Engineer: The site includes the only tryptophan of the target, a HicB family antitoxin from Macrococcus. An 89-residue minibinder sits against it.

Target sequence: MMNNLEYYMSLDYTMNIRTDTDFDQSKYFIATFVELEGLEGTGNTIEAAINDLNDAKENWFKVNIDLNRNIPEPHTSIKNNPTKLTVRLPYTLNQQIEDYMNYEGISKNNAINSLISSGLIREASKRYGISAH

Starting binder sequence: MRKLSHRERKALEADIFEAAKEIVEEAKASGVKFSSSDFSSPEERAAYIEEFVDYVFEELDRLYQASSGGRLPPSEKVQLEMKIKALLR

Predicted structure:
């Protein structure tokens, strides 16, 4: 389900600001969003460029919501981005994880999360004297 | 080839958008429909809106070229497109 305009306007998109030079040597500012390709705001001040970019973003969201088109979310959106972690597993531990995932009939990702969660519960039990099974 | 300064481009963009608003209002006054309820599917509506926007841009490109001697920069065209489509909601 697509979220509403207020949701997307609240997200923290990544902004880049740069300068450019006109043919008459005058300078102006250009603001863009990394995650929203094609949008650009410009102005004689950084504030004007940002305001111009934010107006473009609002219209872009309105249109894409209206047309039921996908709206990219920022790379830093915690709501939609679980933490990704890369670990090196010893061979034996990896085999134990694969045995567990096959026994439970679940994916490797779910098996790892389940085992970590259980371990954290056991550690909390040891620290606070809570009985665990 | 004559180039516009940033300030001149911003002023021209404002004039171009006002022309676009007039075209949209004339189409609405003539009975052209854009609401989702006027179409049998979202895909049919989206295709119709794209065709209408292409029609509008034929006029806007002429106006921009007459004032500047050049074409709308791609980033400005995207933003005008979104502003126009927002009027059609």
């Amino acid at each position: 389900m697509m979220n509403n305009l207020e949701y997307y306007m609240s997200l923290d998109y990544t902004m880049n600001i740069r300068t450019d030079t006109d043919f008459d040597q005058s300078k102006y500012f250009i603001a863009t969003f990394v995650e929203l390709e094609g949008l650009e705001g410009t102005g004689n001040t950084i504030e004007a460029a940002i305001n111009d970019l934010n107006d473009a973003k609002e219209n872009w969201f309105k249109v894409n919501i209206d047309l039921n088109r996908n709206i990219p979310e920022p790379h830093t959106s915690i709501k939609n981005n679980p933490t990704k972690l890369t670990v090196r597993l010893p061979y034996t531990l990896n085999q134990q994880i694969e045995d567990y995932m096959n026994y439970e009939g679940i994916s490797k990702n779910n098996a790892i999360n389940s085992l970590i969660s259980s371990g954290l519960i056991r550690e909390a039990s040891k620290r606070y004297g809570i009985s665990a099974h | 080839m004559r180039k516009l300064s940033h300030r001149e481009r911003k002023a021209l963009e404002a004039d171009i958008f006002e022309a676009a608003k007039e075209i949209v209002e004339e189409a609405k006054a003539s009975g052209v429909k854009f609401s989702s309820s006027d179409f049998s599917s979202p895909e049919e509506r989206a295709a119709y809106i794209e065709e209408f926007v292409d029609y509008v841009f034929e006029e806007l490109d002429r106006l921009y070229q007459a004032s500047s001697g050049g074409r709308l920069p791609p980033s400005e065209k995207v933003q005008l497109e979104m502003k126009i489509k927002a009027l059609l909601r």

How do the two meet?

Analyst: All structures and binding outcomes here are computational estimates, with nothing measured. The binder's first helix lies by the target's Asp22, Tyr28 and Thr42, its second reaches Asp66 and Arg69, and its third crosses the helix carrying that tryptophan, Trp60.

Engineer: Every mutation is in the binder. What do Gln79Lys and Met82Tyr do together?

Analyst: Predicted affinity rises, and the pair becomes the baseline, the best design so far. Lys79 keeps glutamine's hydrogen bond to the target's Glu40 backbone and adds a salt bridge with Asp52. Tyr82, like methionine, rests on the target's Asn59, Trp60 and Val63. Either the charge pairing or the broad ring could be responsible.

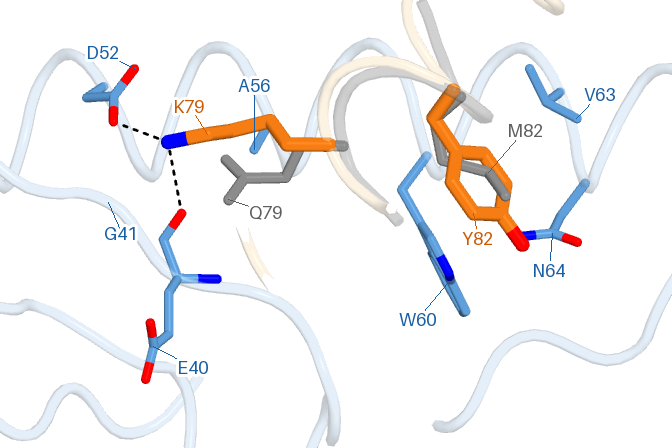
Gln79Lys and Met82Tyr near the target's Glu40, Asp52, Trp60 and Val63, with old side chains gray, new ones orange and target residues blue. These views use one predicted model apiece and draw its polar contacts as dashes; the discussion ignores those that don't recur across predictions.

Engineer: And Arg7Ala with Tyr82Phe?

Analyst: Predicted affinity holds level, so the baseline stays. Position 7 has no lasting contact either way, and phenylalanine covers the same target residues as tyrosine, suggesting the hydroxyl is dispensable.

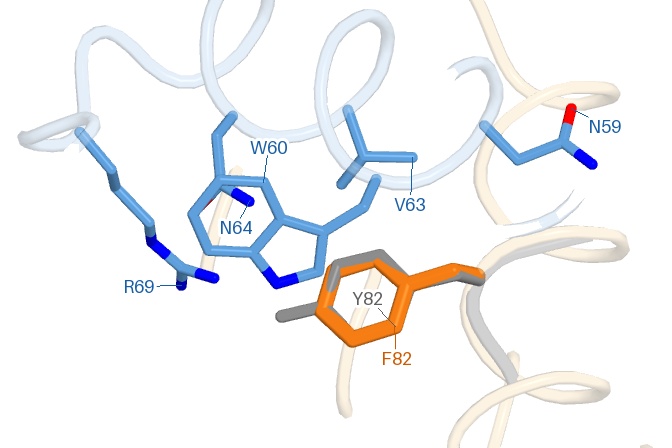
Tyr82Phe beside the target's Asn59, Trp60 and Val63.

Engineer: What about Lys79Arg?

Analyst: The calculation disfavors it. Arginine keeps lysine's contacts with the target's Glu40, Asp52 and Ala56, so these don't explain the loss. Positive charge alone seems insufficient.

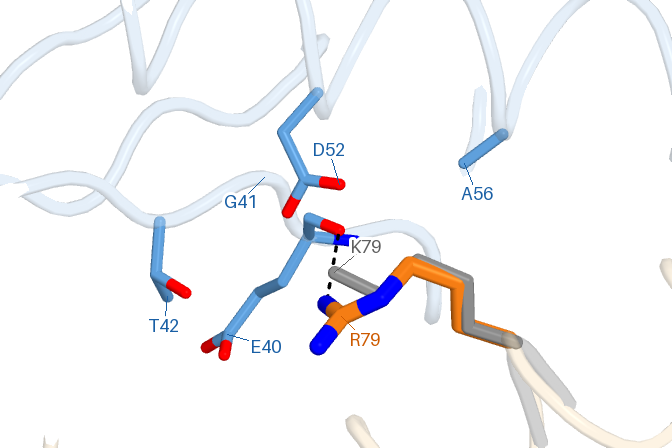
Lys79Arg near the target's Glu40, Asp52 and Ala56.

Engineer: How does a trial of Leu4Pro, Glu76Gln and Lys85Ser fare?

Analyst: It is predicted to diminish binding. Positions 4 and 76 lose faint contacts with the target's Phe23 and Thr42, and short Ser85 only grazes Val63, where lysine packed. The binder's Ser75 also loses its hydrogen bond to the target's Glu40. No single mutation can be blamed.

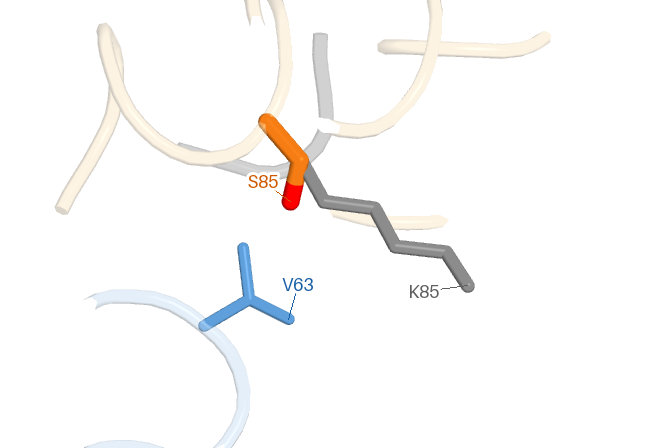
Lys85Ser beside the target's Val63.

Engineer: Suppose we combine His6Phe, Glu76Leu and Lys85Met.

Analyst: Predicted affinity falls. Phenylalanine occupies histidine's place but cannot make its side-chain hydrogen bonds to the target's Thr42 and Asn44, a plausible cost. Leu76 loses a light touch on Thr42, while Met85 still packs against the target's Val63.

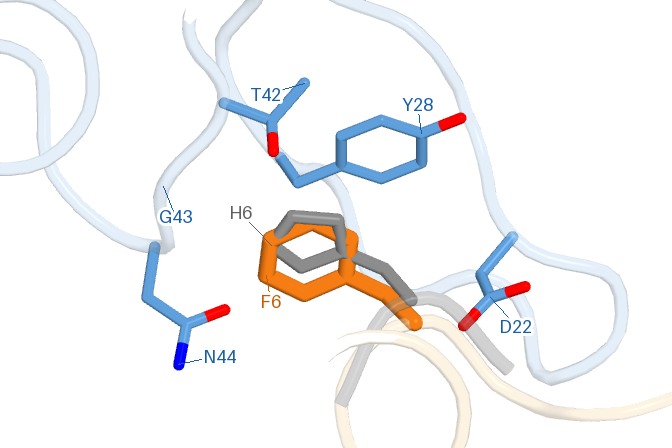
His6Phe among the target's Asp22, Tyr28, Thr42 and Asn44.

Engineer: What happens with Ile49Ser, Tyr82Val and Lys83Arg?

Analyst: The calculation strongly disfavors them. Val82 retains the target's Asn59 and Trp60 but no longer reaches Val63. Ser49 loses a marginal contact with the target's Leu67, and Arg83 only brushes Asp55 and Asn59. Reduced hydrophobic cover is a likely cause, though the mutations are not separated.

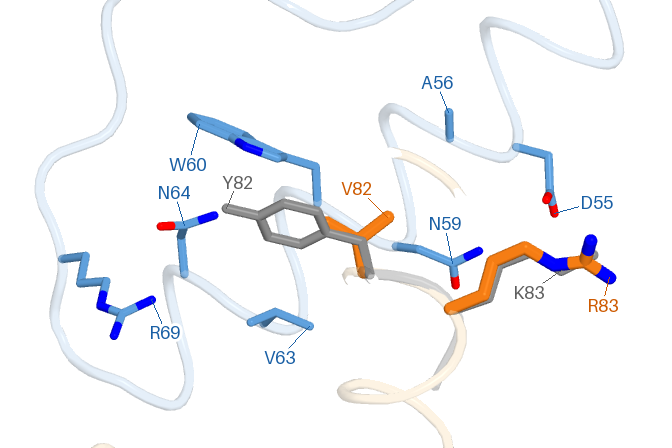
Tyr82Val and Lys83Arg near the target's Asp55, Asn59, Trp60 and Val63.

Engineer: And Lys85Arg alone?

Analyst: Predicted affinity falls sharply. Like lysine, arginine lies on the target's Val63, close to the similarly charged Arg69. Despite some new packing elsewhere, the binder's Arg45 and Glu50 lose their salt bridges to the target's Asp66 and Arg69, and Ser75 its bond to Glu40. The bulkier cation may unsettle its surroundings.

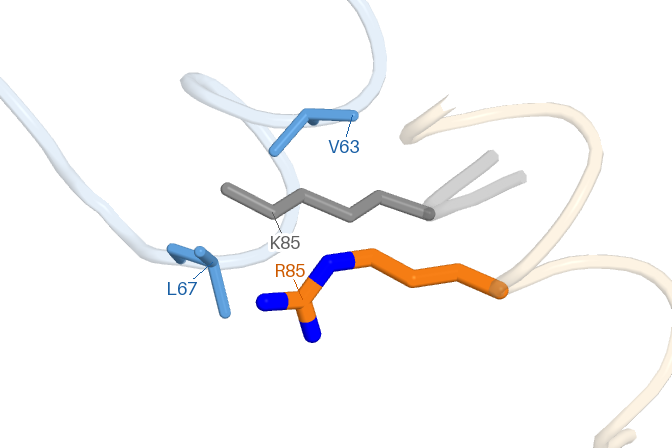
Lys85Arg beside the target's Val63 and Leu67.

Engineer: What does Lys79Tyr do?

Analyst: It is predicted to diminish binding greatly. Tyrosine trades the salt bridge with the target's Asp52 for a neutral hydrogen bond and loses the bond to the Glu40 backbone. A rigid, uncharged ring appears ill suited to this acidic spot.

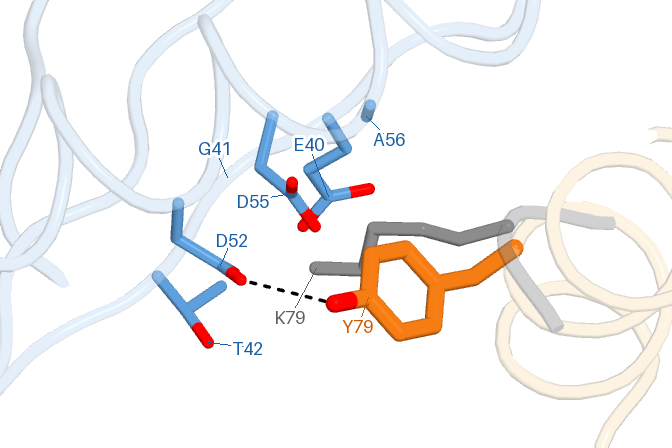
Lys79Tyr near the target's Glu40, Asp52 and Ala56.

Engineer: On the second helix, how about Arg45Asn?

Analyst: This is disfavored by the calculation. Shorter, neutral asparagine gives up the salt bridge to the target's Asp66, and the binder's Glu50 loses its bridge to Arg69. The binder's Arg89 pairs with Asp66 instead, apparently without making up the difference.

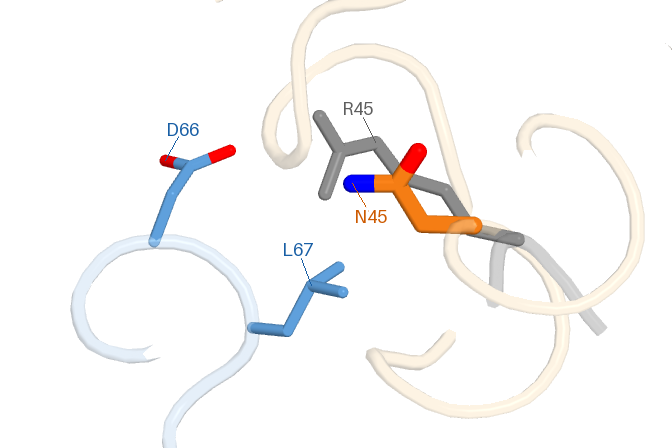
Arg45Asn beside the target's Asp66 and Leu67.

Engineer: Take His6Asn, Glu50Ile and Tyr82Asp together.

Analyst: Predicted affinity falls a long way. Asn6 still hydrogen-bonds to the target's Thr42 but loses packing there and on Gly43. Ile50 cannot form the salt bridge with the target's Arg69, and Asp82 sets a charge against nonpolar Trp60 and Val63. Each could contribute.

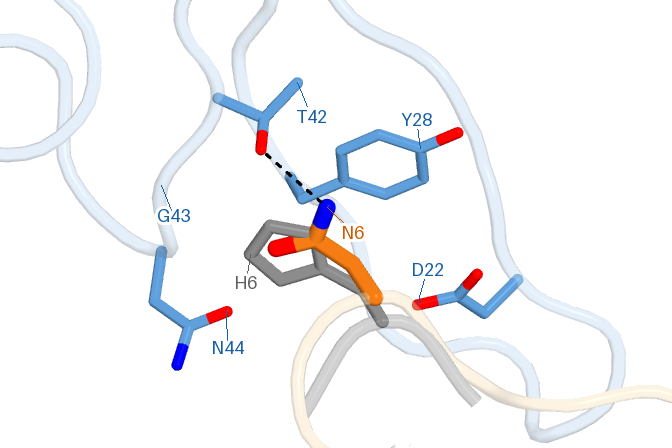
His6Asn among the target's Asp22, Tyr28, Thr42 and Gly43.

Engineer: What comes of Ala46Gly?

Analyst: It is predicted to boost binding and joins the baseline. Both residues merely skim the target's Leu67 and Arg69. The binder's Arg45 gains packing on Leu67 and its Ala86 on Asn59, although Glu50 loses its salt bridge and Lys79 its backbone hydrogen bond. Removing the methyl may let the helices settle differently, but the contacts give no clear answer.

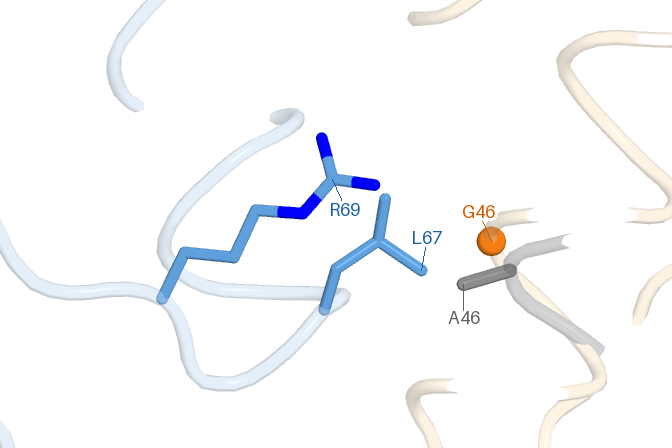
Ala46Gly beside the target's Leu67 and Arg69.

Engineer: From there, what about Ile49Ala, Glu50Asp and Lys79Glu?

Analyst: The set is heavily disfavored by the calculation. Ala49 remains at the fringe of the target's Leu67, and Asp50 gains a salt bridge with Arg69. Glu79, however, puts a negative charge beside the target's Asp52. Replacing attraction with repulsion is the likeliest cause, though this trial doesn't isolate it.

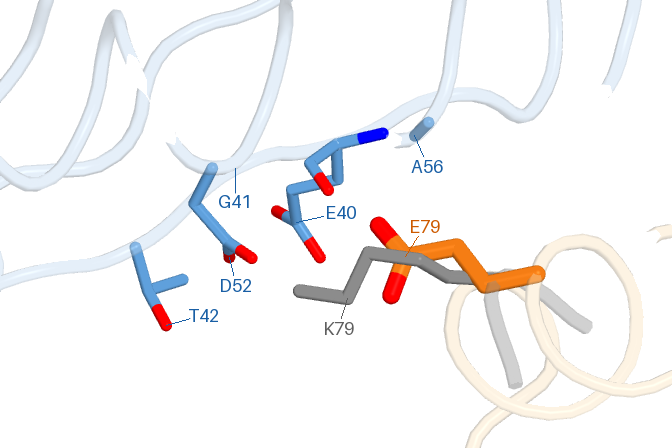
Lys79Glu near the target's Asp52 and Ala56.

Engineer: How do Pro42Val, Val78Phe and Lys85Met fare?

Analyst: The calculation favors them, and all three enter the baseline. Val42 packs on the target's Leu67 and Asn68, which proline hardly reached. Phe78 meets the target's Gly38, Leu39 and Trp60, where valine had no stable contact. Met85 keeps Val63 covered without a charge, and the binder's Glu50 regains its salt bridge. Added nonpolar contact probably helps, but the credit cannot be divided, and Lys85Met also appeared in a disfavored combination.

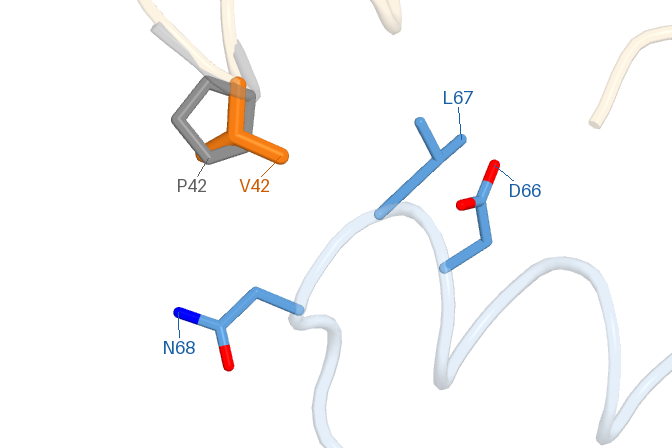
Pro42Val near the target's Asp66, Leu67 and Asn68, with the old binder laid onto the new pose.

Engineer: And Arg89Glu, at the binder's tail?

Analyst: Predicted affinity falls steeply. Arginine packs on the target's Lys62 and Asp66 despite sharing the lysine's charge. Glutamate holds on to neither, and the binder's Val42, Arg45 and Lys79 also lose packing. Arginine's reach, and its charge near Asp66, may outweigh the repulsion.

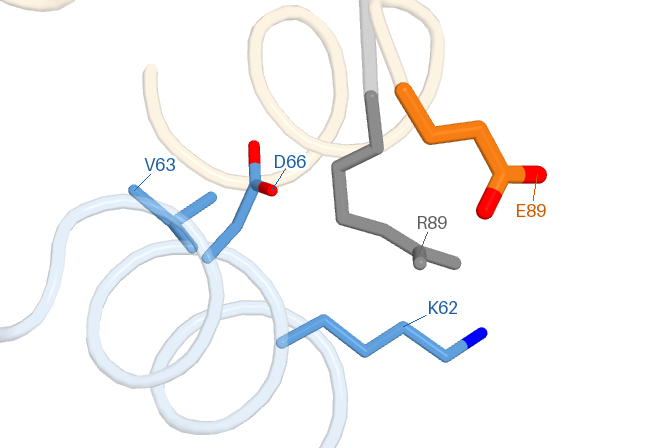
Arg89Glu near the target's Lys62 and Asp66.

Engineer: What if His6Arg accompanies Lys79Tyr?

Analyst: The pair is predicted to diminish binding. The binder shifts, Arg6 leaves the target's Thr42 and Gly43 while bonding to Asn44, and Tyr79 finds no lasting partner. The binder's Arg9 also loses its bonds to the target's Asp22 and Tyr28. Since Lys79Tyr was disfavored alone, Arg6's share is uncertain.

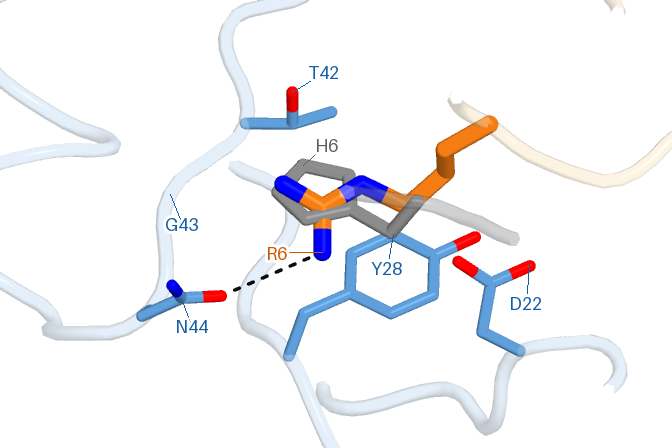
His6Arg among the target's Asp22, Tyr28, Thr42 and Asn44.

Engineer: What does Lys3Pro change?

Analyst: Predicted affinity is essentially unchanged, and the baseline stands. Both residues rest on the target's Phe23, so this loop contact seems not to need a charge.

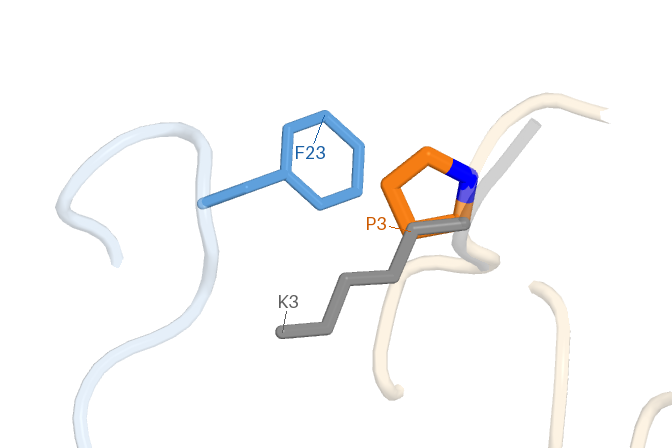
Lys3Pro beside the target's Phe23.

Engineer: And Lys21Glu with Val42Ile?

Analyst: The calculation has no real preference, so neither is kept. Position 21 stays clear of the target, and isoleucine packs on the target's Leu67 and Asn68 much as valine does.

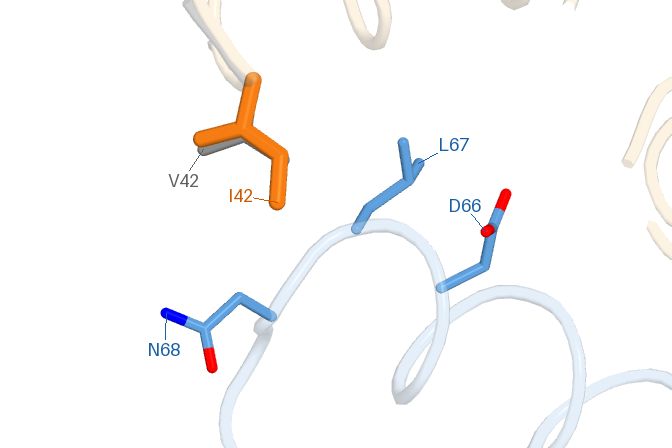
Val42Ile beside the target's Leu67 and Asn68.

Engineer: Which design is best overall?

Analyst: The one carrying Pro42Val, Ala46Gly, Val78Phe, Gln79Lys, Met82Tyr and Lys85Met. Its predicted affinity is far above the starting design's, and its interface is modelled with confidence.

Final binder sequence: MRKLSHRERKALEADIFEAAKEIVEEAKASGVKFSSSDFSSVEERGAYIEEFVDYVFEELDRLYQASSGGRLPPSEKFKLEYKIMALLR

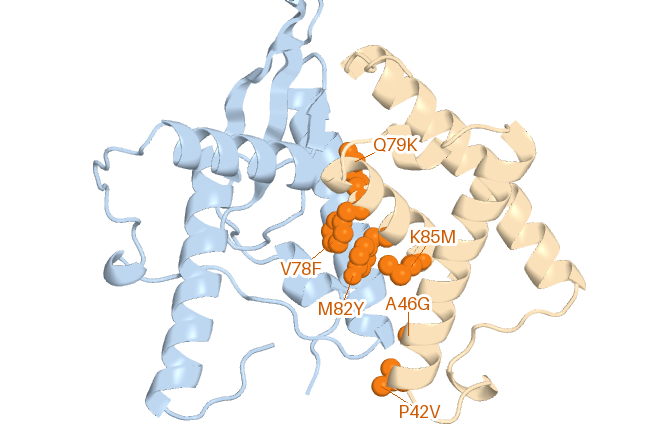
The final complex, with the target pale blue, the binder pale orange and side chains that differ from the start as orange spheres.

Engineer: So what does this target want from a binder?

Analyst: The predictions favor nonpolar cover around the target's Trp60, Val63 and Leu67. The binder supplies it with Phe78, tyrosine or phenylalanine at 82, Met85, and valine or isoleucine at 42, though these were judged in combinations. Glycine is preferred to alanine at 46.

Around that patch, the predictions favor the binder's Lys79 facing the target's Asp52, and Arg45 and Arg89 by Asp66. The binder's His6 both packs and hydrogen-bonds at the target's Thr42, flanked by Arg9 and Lys10, which pair with Asp22 and Asp52 but were never varied.

The calculation argues against arginine or tyrosine at binder position 79, arginine at 85, asparagine at 45 and glutamate at 89. With less certainty, it also disfavors glutamate at 79, a small or acidic residue at 82, and replacing His6.